# Design review: a nanobody against a lipoate protein ligase domain protein

The starting design was a 122-residue nanobody directed at a lipoate protein ligase C-terminal domain-containing protein from Lactobacillales. The target sequence may represent just one domain.

Target: QRQMCIRDRYTIERNVRYPAGKISTFANVENSIIKNLKIYGDFFGIKDVQDIENLLIGCKYEYRDVFERLKTIDTTQYFSRMTVEEVAKAIVS

Starting design: QVQLQESGGGSVQAGGSLKLSCAASGRSIRDADLGWFRQAPGQDREFVATIDWDGGTEYADSVKGRFTISRDNAKNTGYLQMNSLKPEDTAVYYCAALYPAPYYGRRGELYWGQGTQVTVSS

Co-folded model of the target and the binder:
Amino acid sequence: QRQMCIRDRYTIERNVRYPAGKISTFANVENSIIKNLKIYGDFFGIKDVQDIENLLIGCKYEYRDVFERLKTIDTTQYFSRMTVEEVAKAIVS
Amino acid sequence: QVQLQESGGGSVQAGGSLKLSCAASGRSIRDADLGWFRQAPGQDREFVATIDWDGGTEYADSVKGRFTISRDNAKNTGYLQMNSLKPEDTAVYYCAALYPAPYYGRRGELYWGQGTQVTVSS
């Protein structure tokens, strides 16, 4: 991660490019918890990514926790041709 | 503003063929990736095919070998050739155009057409 921080509050920007499109995410993290999330990028999707942003507020900023939360919905409605693993990695390493 | 208008839908017997067109106006599609999606009654809209700006294609498994997506940038139009049609292909088909953002941290522009009905009878 490019913006590692040792404080209990920080912002992480991640930018990833997949064959299906680019994703940029901005996570505000406090005490290891996602307090806010914004998702940008180029992807075919039917539903608004705000649903994903809201779903992940309150989730631990760790891959397994984000992955498990994402599995509770059909992420292909937001990111066509991307796997849940790819979406999770775009949010947290 | 980009507008997409699908045409070429209709009714056909199983085994038949249809060719859908997606005419774009307002902006050239040469900078866009194009996609076709479909929605059967009571179902979520699902991916069918994409063609990127340089001609790379991808298909849903359910249509591989039967459908061909193409584009004609000079006519500002995308196409979906549908062969060996089956009753389960019955749906409203939507064209989509995705114009990528120039930088990370920006949202690409996604436009949808109004849809065209395809009905395949057994």
């Amino acid at each position: 991660q490019r913006q590692m921080c040792i404080r209990d509050r920080y912002t992480i920007e991640r930018n990833v490019r997949y064959p299906a499109g680019k994703i940029s995410t901005f996570a505000n993290v406090e005490n290891s918890i996602i307090k806010n999330l914004k998702i940008y990028g180029d992807f075919f999707g039917i539903k608004d990514v705000q649903d994903i942003e809201n779903l992940l507020i309150g989730c631990k900023y760790e891959y397994r926790d984000v992955f498990e939360r994402l599995k509770t919905i059909d992420t292909t409605q937001y990111f066509s041709r991307m796997t849940v693993e790819e979406v999770a990695k775009a949010i947290v390493s | 503003q980009v507008q997409l208008q699908e045409s070429g839908g209709g009714s056909v017997q199983a085994g038949g063929s249809l060719k859908l067109s997606c005419a774009a106006s307002g902006r050239s599609i040469r900078d866009a990736d194009l996609g076709w999606f479909r929605q059967a009654p009571g179902q979520d809209r699902e991916f069918v095919a994409t063609i990127d700006w340089d001609g790379g294609t991808e298909y849903a498994d359910s249509v591989k070998g039967r459908f061909t997506i193409s584009r004609d940038n000079a006519k500002n139009t995308g196409y979906l050739q549908m062969n060996s049609l089956k009753p389960e292909d019955t749906a409203v088909y939507y064209c989509a155009a995705l114009y990528p953002a120039p930088y990370y941290g920006r949202r690409g522009e996604l436009y949808w057409g109004q849809g065209t009905q395809v009905t395949v009878s057994s």

All structures and binding changes here came from computational modelling, and none was measured. Numbering is sequential along each chain and follows no antibody scheme.

The binder surrounded the target's loop residue Phe44 with Asp33, Phe37, Thr50, Ala96, Leu98 and Leu110. Its CDR3 hydrogen-bonded to target Ile39, Gly41 and Asp42 and reached the strands bearing target Asn15, Lys22 and Ser24. In CDR2, Glu58 formed a salt bridge with target Arg81, while the framework rested against target Ile46, Gln77, Ser80 and Arg81.

## 1. Arg107 and Leu110

Introduced into the binder, glutamine in place of Arg107 and proline in place of Leu110 severely compromised predicted affinity. Arg107 had hydrogen-bonded to the backbone of target Ile39, and Leu110 had lain against target Phe44. The variant could not be placed reliably, so neither CDR3 mutation could be singled out. The starting sequence remained the working design.

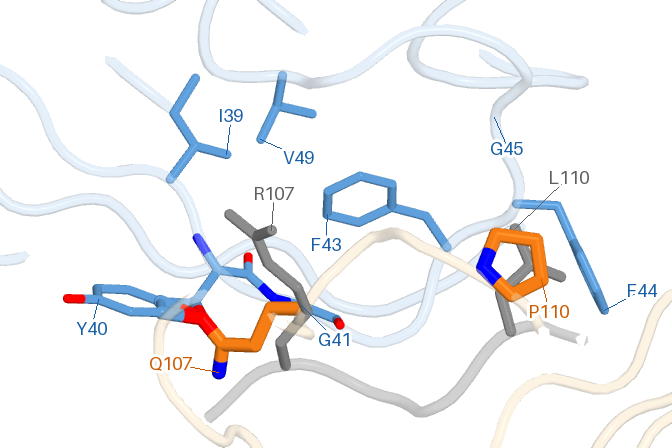
Glutamine in place of Arg107 and proline in place of Leu110 near target Ile39 and Phe44, with old side chains gray, new ones orange and target residues blue. Dashes in these pictures mark polar contacts in a single prediction; some don't hold up in repeat predictions, and the text doesn't count them.

## 2. Ser28 and Glu58

The mutant with threonine in place of Ser28 and aspartate in place of Glu58 showed enhanced computed binding and became the working design. Neither residue at CDR1 position 28 made lasting contact with the target. Asp58 kept the salt bridge to target Arg81, and the binder's Arg45 gained a backbone hydrogen bond to target Gln77. The shorter acid may have suited the spacing better, although it was not tested alone.

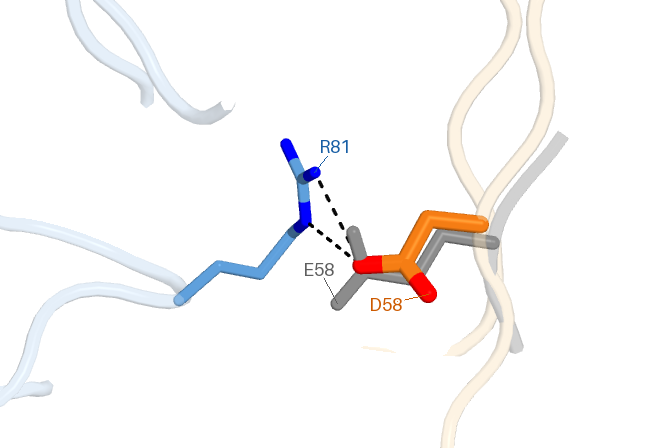
Aspartate in place of Glu58, beside target Arg81.

## 3. Leu98 and Gly105

When the binder took on methionine in place of Leu98 and glutamate in place of Gly105, its predicted engagement was impaired, and both were dropped. Methionine touched target Asp42, Phe43 and Phe44, as leucine had. Glu105 met target Phe26 but lacked glycine's backbone hydrogen bond to target Ser24. The binder's Arg45 also lost its new bond, and a salt bridge gained between Arg107 and target Asp48 apparently did not compensate.

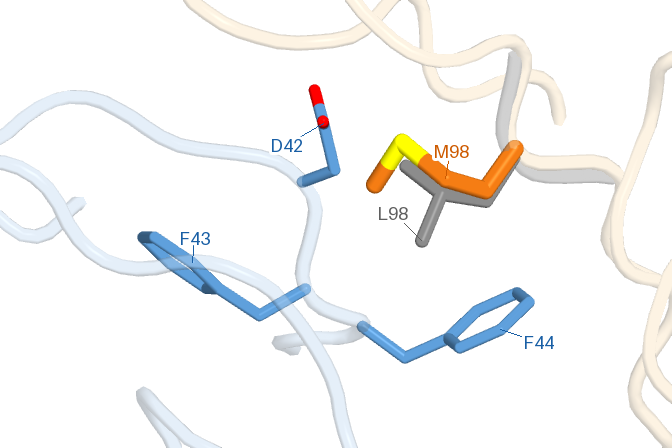
Methionine in place of Leu98, with target Asp42, Phe43 and Phe44.

## 4. Tyr103 and Arg107

Arginine in place of Tyr103, introduced with tyrosine in place of Arg107, gave a far lower modelled affinity. Tyr103 had only grazed target Lys22. In the working design, Arg107 bonded to the backbone of target Ile39, lay along target Tyr40 and paired with target Glu53. Losing that charge pairing was a plausible cause, but no dependable complex emerged to confirm it.

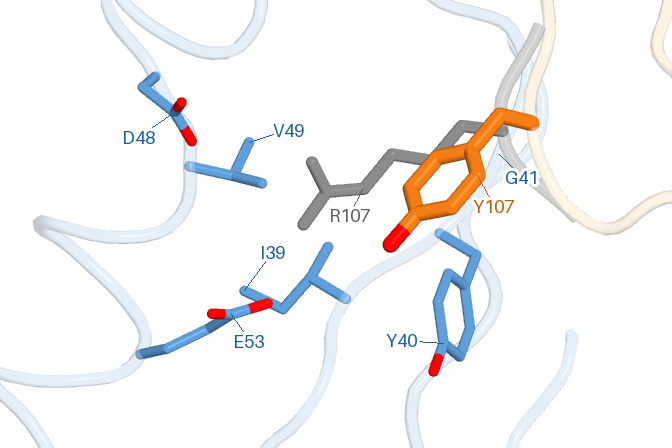
Tyrosine in place of Arg107, near target Ile39, Tyr40 and Glu53.

## 5. Leu34 and Gly105

In the mutant carrying phenylalanine in place of Leu34 and isoleucine in place of Gly105, predicted binding was diminished. CDR1 position 34 stayed at the fringe of target Phe44. Ile105 exchanged the backbone bond to target Ser24 for contact with target Phe26, and the binder's Ala101 and Tyr104 lost their hold on target Lys22, although Arg107 reached target Asp48. Added bulk at 105 may have displaced this stretch of CDR3.

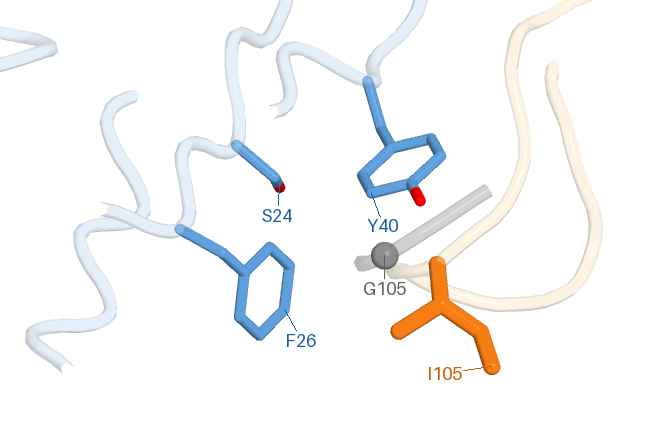
Isoleucine in place of Gly105, with target Ser24, Phe26 and Tyr40.

## 6. Tyr99 and Arg107

With asparagine in place of both Tyr99 and Arg107, the binder was expected to engage the target less well. Position 99 lost its faint contact with target Asp42. Asn107 still lay against target Tyr40, and it bonded to the target backbone at Gly41 instead of Ile39. A short, neutral amide could not replace the salt bridge to target Glu53, which probably contributed to the decline.

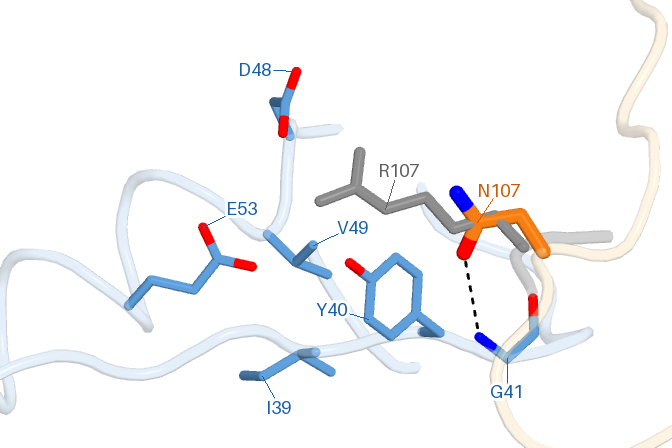
Asparagine in place of Arg107, near target Tyr40, Gly41 and Glu53.

## 7. Leu110

Introduced alone, histidine in place of Leu110 compromised predicted affinity. Histidine kept the contact with target Phe44 and added hydrogen bonds to the backbone of target Phe43 and Gly45, while the binder's Arg107 paired with target Asp48. However, Ala101, Tyr104 and Gly105 of CDR3 lost their interactions with target Lys22 and Ser24. Accommodating the rigid ring seemed to cost more along the loop than it gained locally.

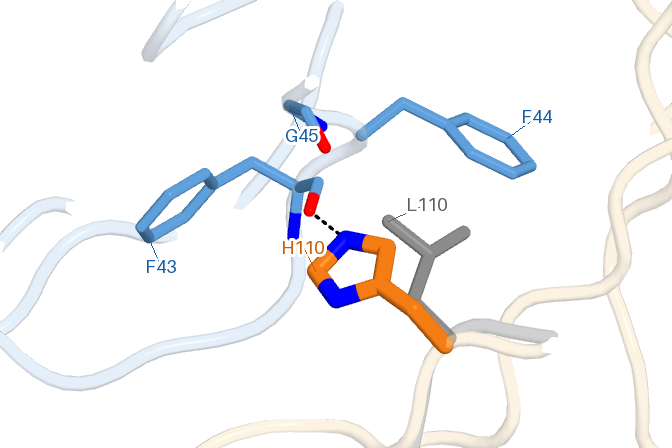
Histidine in place of Leu110, beside target Phe43, Phe44 and Gly45.

## 8. Leu110

The mutant with arginine in place of Leu110 showed greatly diminished computed binding. Its position on the target was too uncertain for contacts to be read. A long, charged side chain was presumably hard to fit where leucine had covered the nonpolar ring of target Phe44.

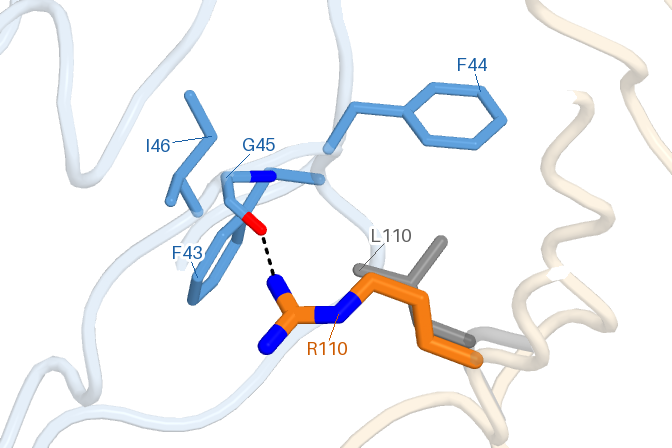
Arginine in place of Leu110, near target Phe44, Gly45 and Ile46.

## 9. Tyr99 and Gly105

When the binder took on leucine in place of Tyr99 and isoleucine in place of Gly105, its predicted engagement was severely impaired. Tyr99 had brushed target Asp42 and Gly105 had bonded to target Ser24, but the variant found no convincing binding mode. Since Ile105 had allowed one in step 5, Tyr99 may have helped support the shape of CDR3 despite its minor contact.

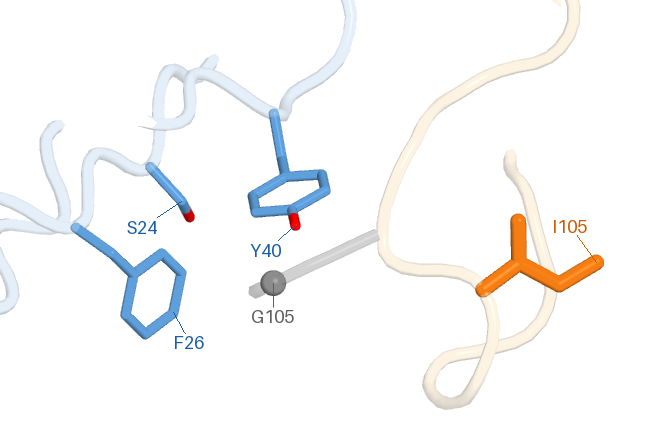
Isoleucine in place of Gly105, overlaid on the working design's pose near target Ser24, Phe26 and Tyr40.

## 10. Leu98

Introducing phenylalanine in place of Leu98 sharply reduced modelled affinity. Leucine had nestled against target Asp42, Phe43 and Phe44, whereas the variant yielded no trustworthy arrangement. Both side chains are hydrophobic, so the likelier problem was a ring too large for this central site.

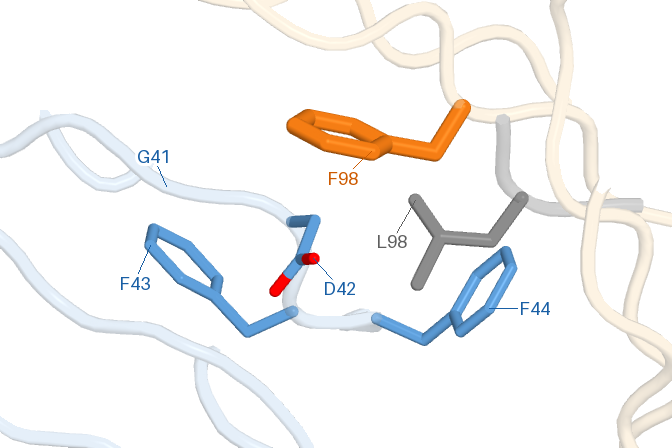
Phenylalanine in place of Leu98, with target Asp42, Phe43 and Phe44.

## 11. Tyr104

For the mutant with serine in place of Tyr104, predicted binding was enhanced, and it became the working design. Tyrosine had leaned on target Asn15 and Lys22, while serine only skimmed these and nearby target residues, including Glu13. CDR3 lost its backbone bonds to target Lys22 and Ser24, and Arg107 gained a salt bridge to target Asp48.

Removing the ring may have let the loop settle more comfortably. Similar contact changes had accompanied the decline in step 7, however, so they did not by themselves explain the gain.

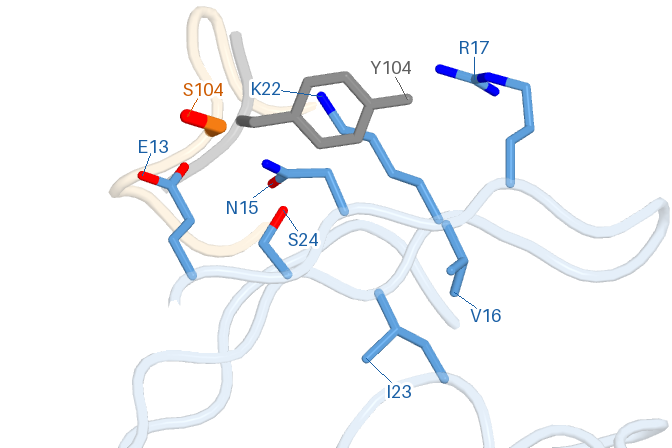
Serine in place of Tyr104, near target Glu13, Asn15, Lys22 and Ser24.

## 12. Asp58 and Arg107

Given glutamate in place of Asp58 and asparagine in place of Arg107, the binder was expected to engage far more weakly. The restored Glu58 kept the salt bridge to target Arg81. Asn107 touched target Tyr40 and bonded to target Gly41, but arginine's links to target Ile39, Asp48 and Glu53 were gone. So was the backbone pairing between the binder's Arg106 and target Gly41. These losses pointed toward position 107, without excluding a cost at 58.

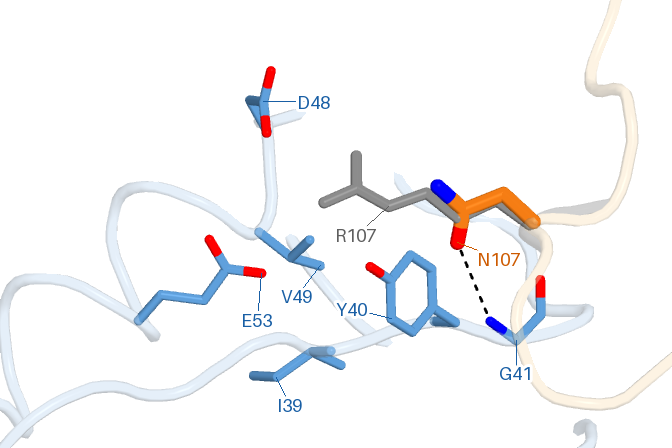
Asparagine in place of Arg107, with target Gly41, Asp48 and Glu53.

## 13. Ala101 and Arg106

Introduced together, glycine in place of Ala101 and phenylalanine in place of Arg106 lowered predicted affinity. Both positions retained their backbone bonds, to target Asp42 and Gly41 respectively, so the contacts offered no explanation. Extra loop flexibility or the loss of a positive charge might have mattered.

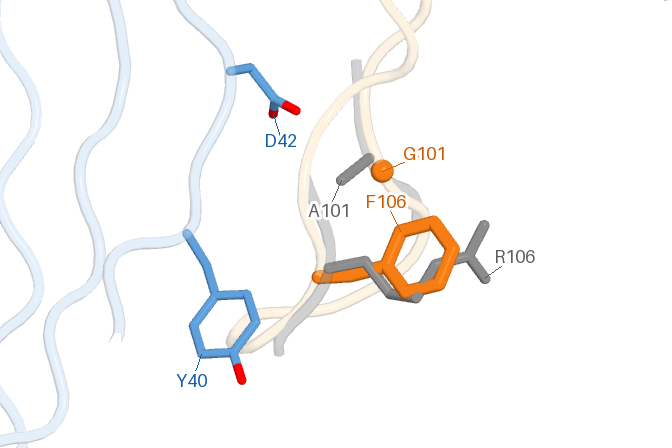
Phenylalanine in place of Arg106 and glycine in place of Ala101, near target Tyr40 and Asp42.

## 14. Gly105

In the mutant with serine in place of Gly105, computed binding was roughly preserved, and the working design kept glycine. By now Gly105 made only glancing contact with target Tyr40, whereas serine rested on target Phe26. A small side chain appeared tolerable here, though reaching that ring brought no clear benefit.

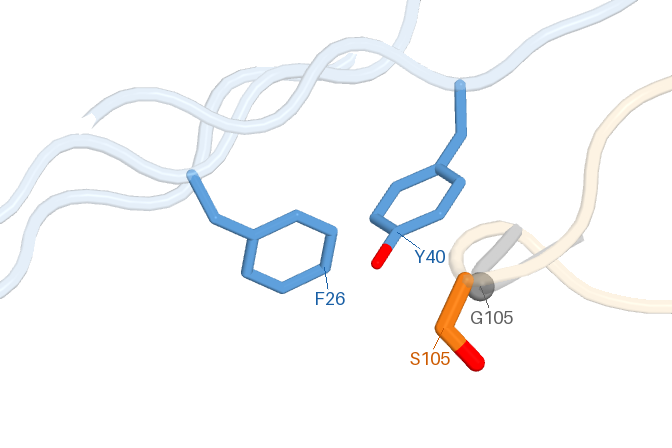
Serine in place of Gly105, with target Phe26 and Tyr40.

## 15. Thr50 and Ser104

When the binder took on alanine in place of Thr50 and isoleucine in place of Ser104, its predicted engagement stayed about the same, and neither was adopted. Thr50 had touched target Phe44 and hydrogen-bonded to target Arg81, while alanine simply sat against that arginine. Ile104 replaced serine's light contacts with firmer packing against target Phe26. A loss and a gain may have cancelled, or both mutations may have been nearly neutral.

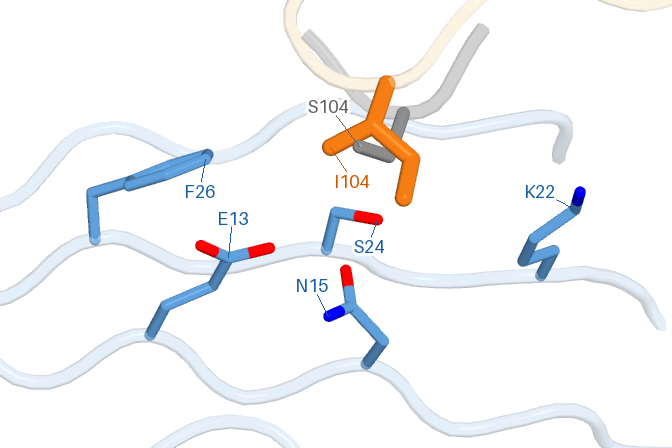
Isoleucine in place of Ser104, near target Glu13, Ser24 and Phe26.

## 16. Ala97 and Arg107

Proline in place of Ala97, introduced with lysine in place of Arg107, badly compromised modelled affinity. Ala97 had scarcely reached target Phe44, and the variant could not be positioned with any certainty. Lysine retained the charge but lacked the branched guanidinium group that probably helped arginine engage target Ile39, Asp48 and Glu53 together. Proline could equally have distorted the base of CDR3.

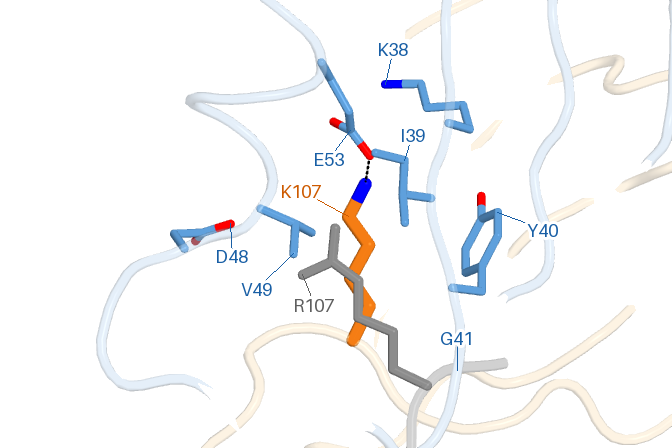
Lysine in place of Arg107, near target Ile39, Tyr40, Asp48 and Glu53.

## 17. Leu98

The mutant with isoleucine in place of Leu98 showed greatly diminished predicted binding. Isoleucine still met target Asp42, Phe43 and Phe44, but the backbone bond between the binder's Arg106 and target Gly41 disappeared. Because the two side chains are isomers, the result suggested a strict shape requirement: branching closer to the backbone may have pushed CDR3 out of alignment.

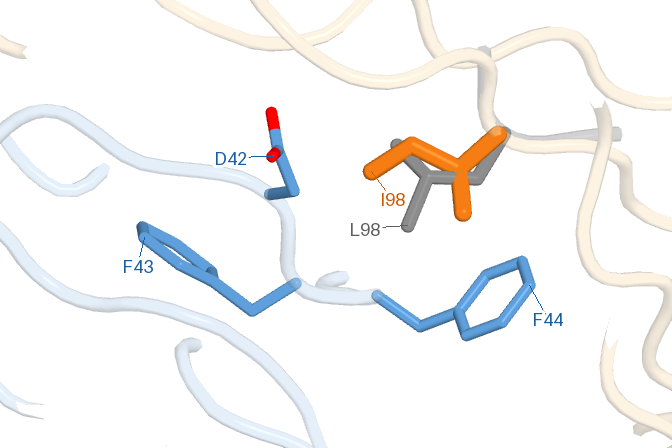
Isoleucine in place of Leu98, with target Asp42, Phe43 and Phe44.

## 18. Asp33 and Leu110

With tyrosine in place of Asp33 and glutamine in place of Leu110, the binder was expected to engage more strongly, and both mutations were kept. Each position stayed against target Phe44. Gln110 added a hydrogen bond to the backbone of target Gly45, and the binder's Tyr59 gained a backbone bond to target Arg81.

Tyrosine plausibly made a better neighbour for a phenyl ring than aspartate had. Flexible, neutral glutamine may have reached the target backbone without the disruption seen with histidine. Their separate contributions remained unknown.

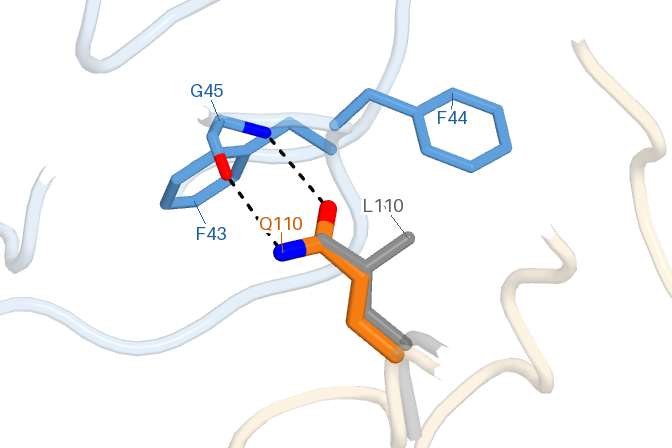
Glutamine in place of Leu110, beside target Phe43, Phe44 and Gly45.

## The final design

The best design came from step 18 and carried Thr28, Tyr33, Asp58, Ser104 and Gln110. Its predicted binding was far better than that of the starting design. The interface was modelled with confidence and included a hydrogen bond from Ser104 to target Glu13.

Final design: QVQLQESGGGSVQAGGSLKLSCAASGRTIRDAYLGWFRQAPGQDREFVATIDWDGGTDYADSVKGRFTISRDNAKNTGYLQMNSLKPEDTAVYYCAALYPAPYSGRRGEQYWGQGTQVTVSS

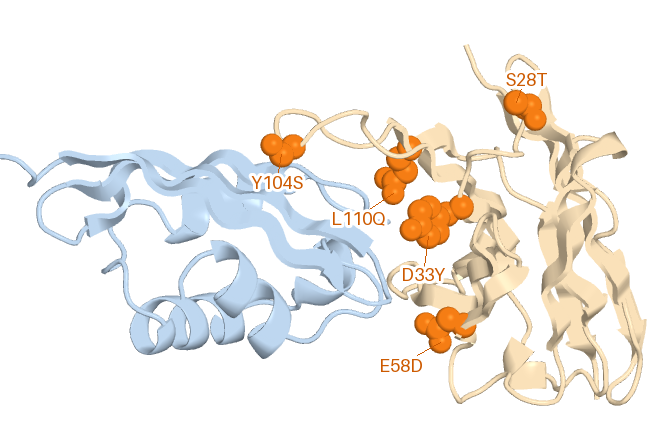
The final complex, with the target pale blue, the binder pale orange and side chains that differ from the start as orange spheres.

## What this target wants from a binder

The predictions favored a close, largely nonpolar enclosure for target Phe44, formed by the binder's Tyr33, Phe37, Thr50, Ala96, Leu98 and Gln110. Leucine was strongly preferred at 98 over phenylalanine or isoleucine. Position 110 accepted leucine or, alongside Tyr33, glutamine, while histidine and especially arginine were disfavored.

They also favored pairing the backbone of binder residues 106 and 108 with target Gly41, and matching the target's charges. That meant arginine at 107 for target Asp48 and Glu53, and an acid at 58, probably aspartate, for target Arg81. Every variant lacking Arg107 fared worse, although each carried a second mutation.

Facing the target's strands, the predictions preferred serine to tyrosine at binder position 104 and accepted glycine or serine at 105. Larger residues at 105, replacements for Tyr99 and new prolines near the ends of CDR3 appeared only in unfavorable pairs, which made them choices to avoid until tested singly.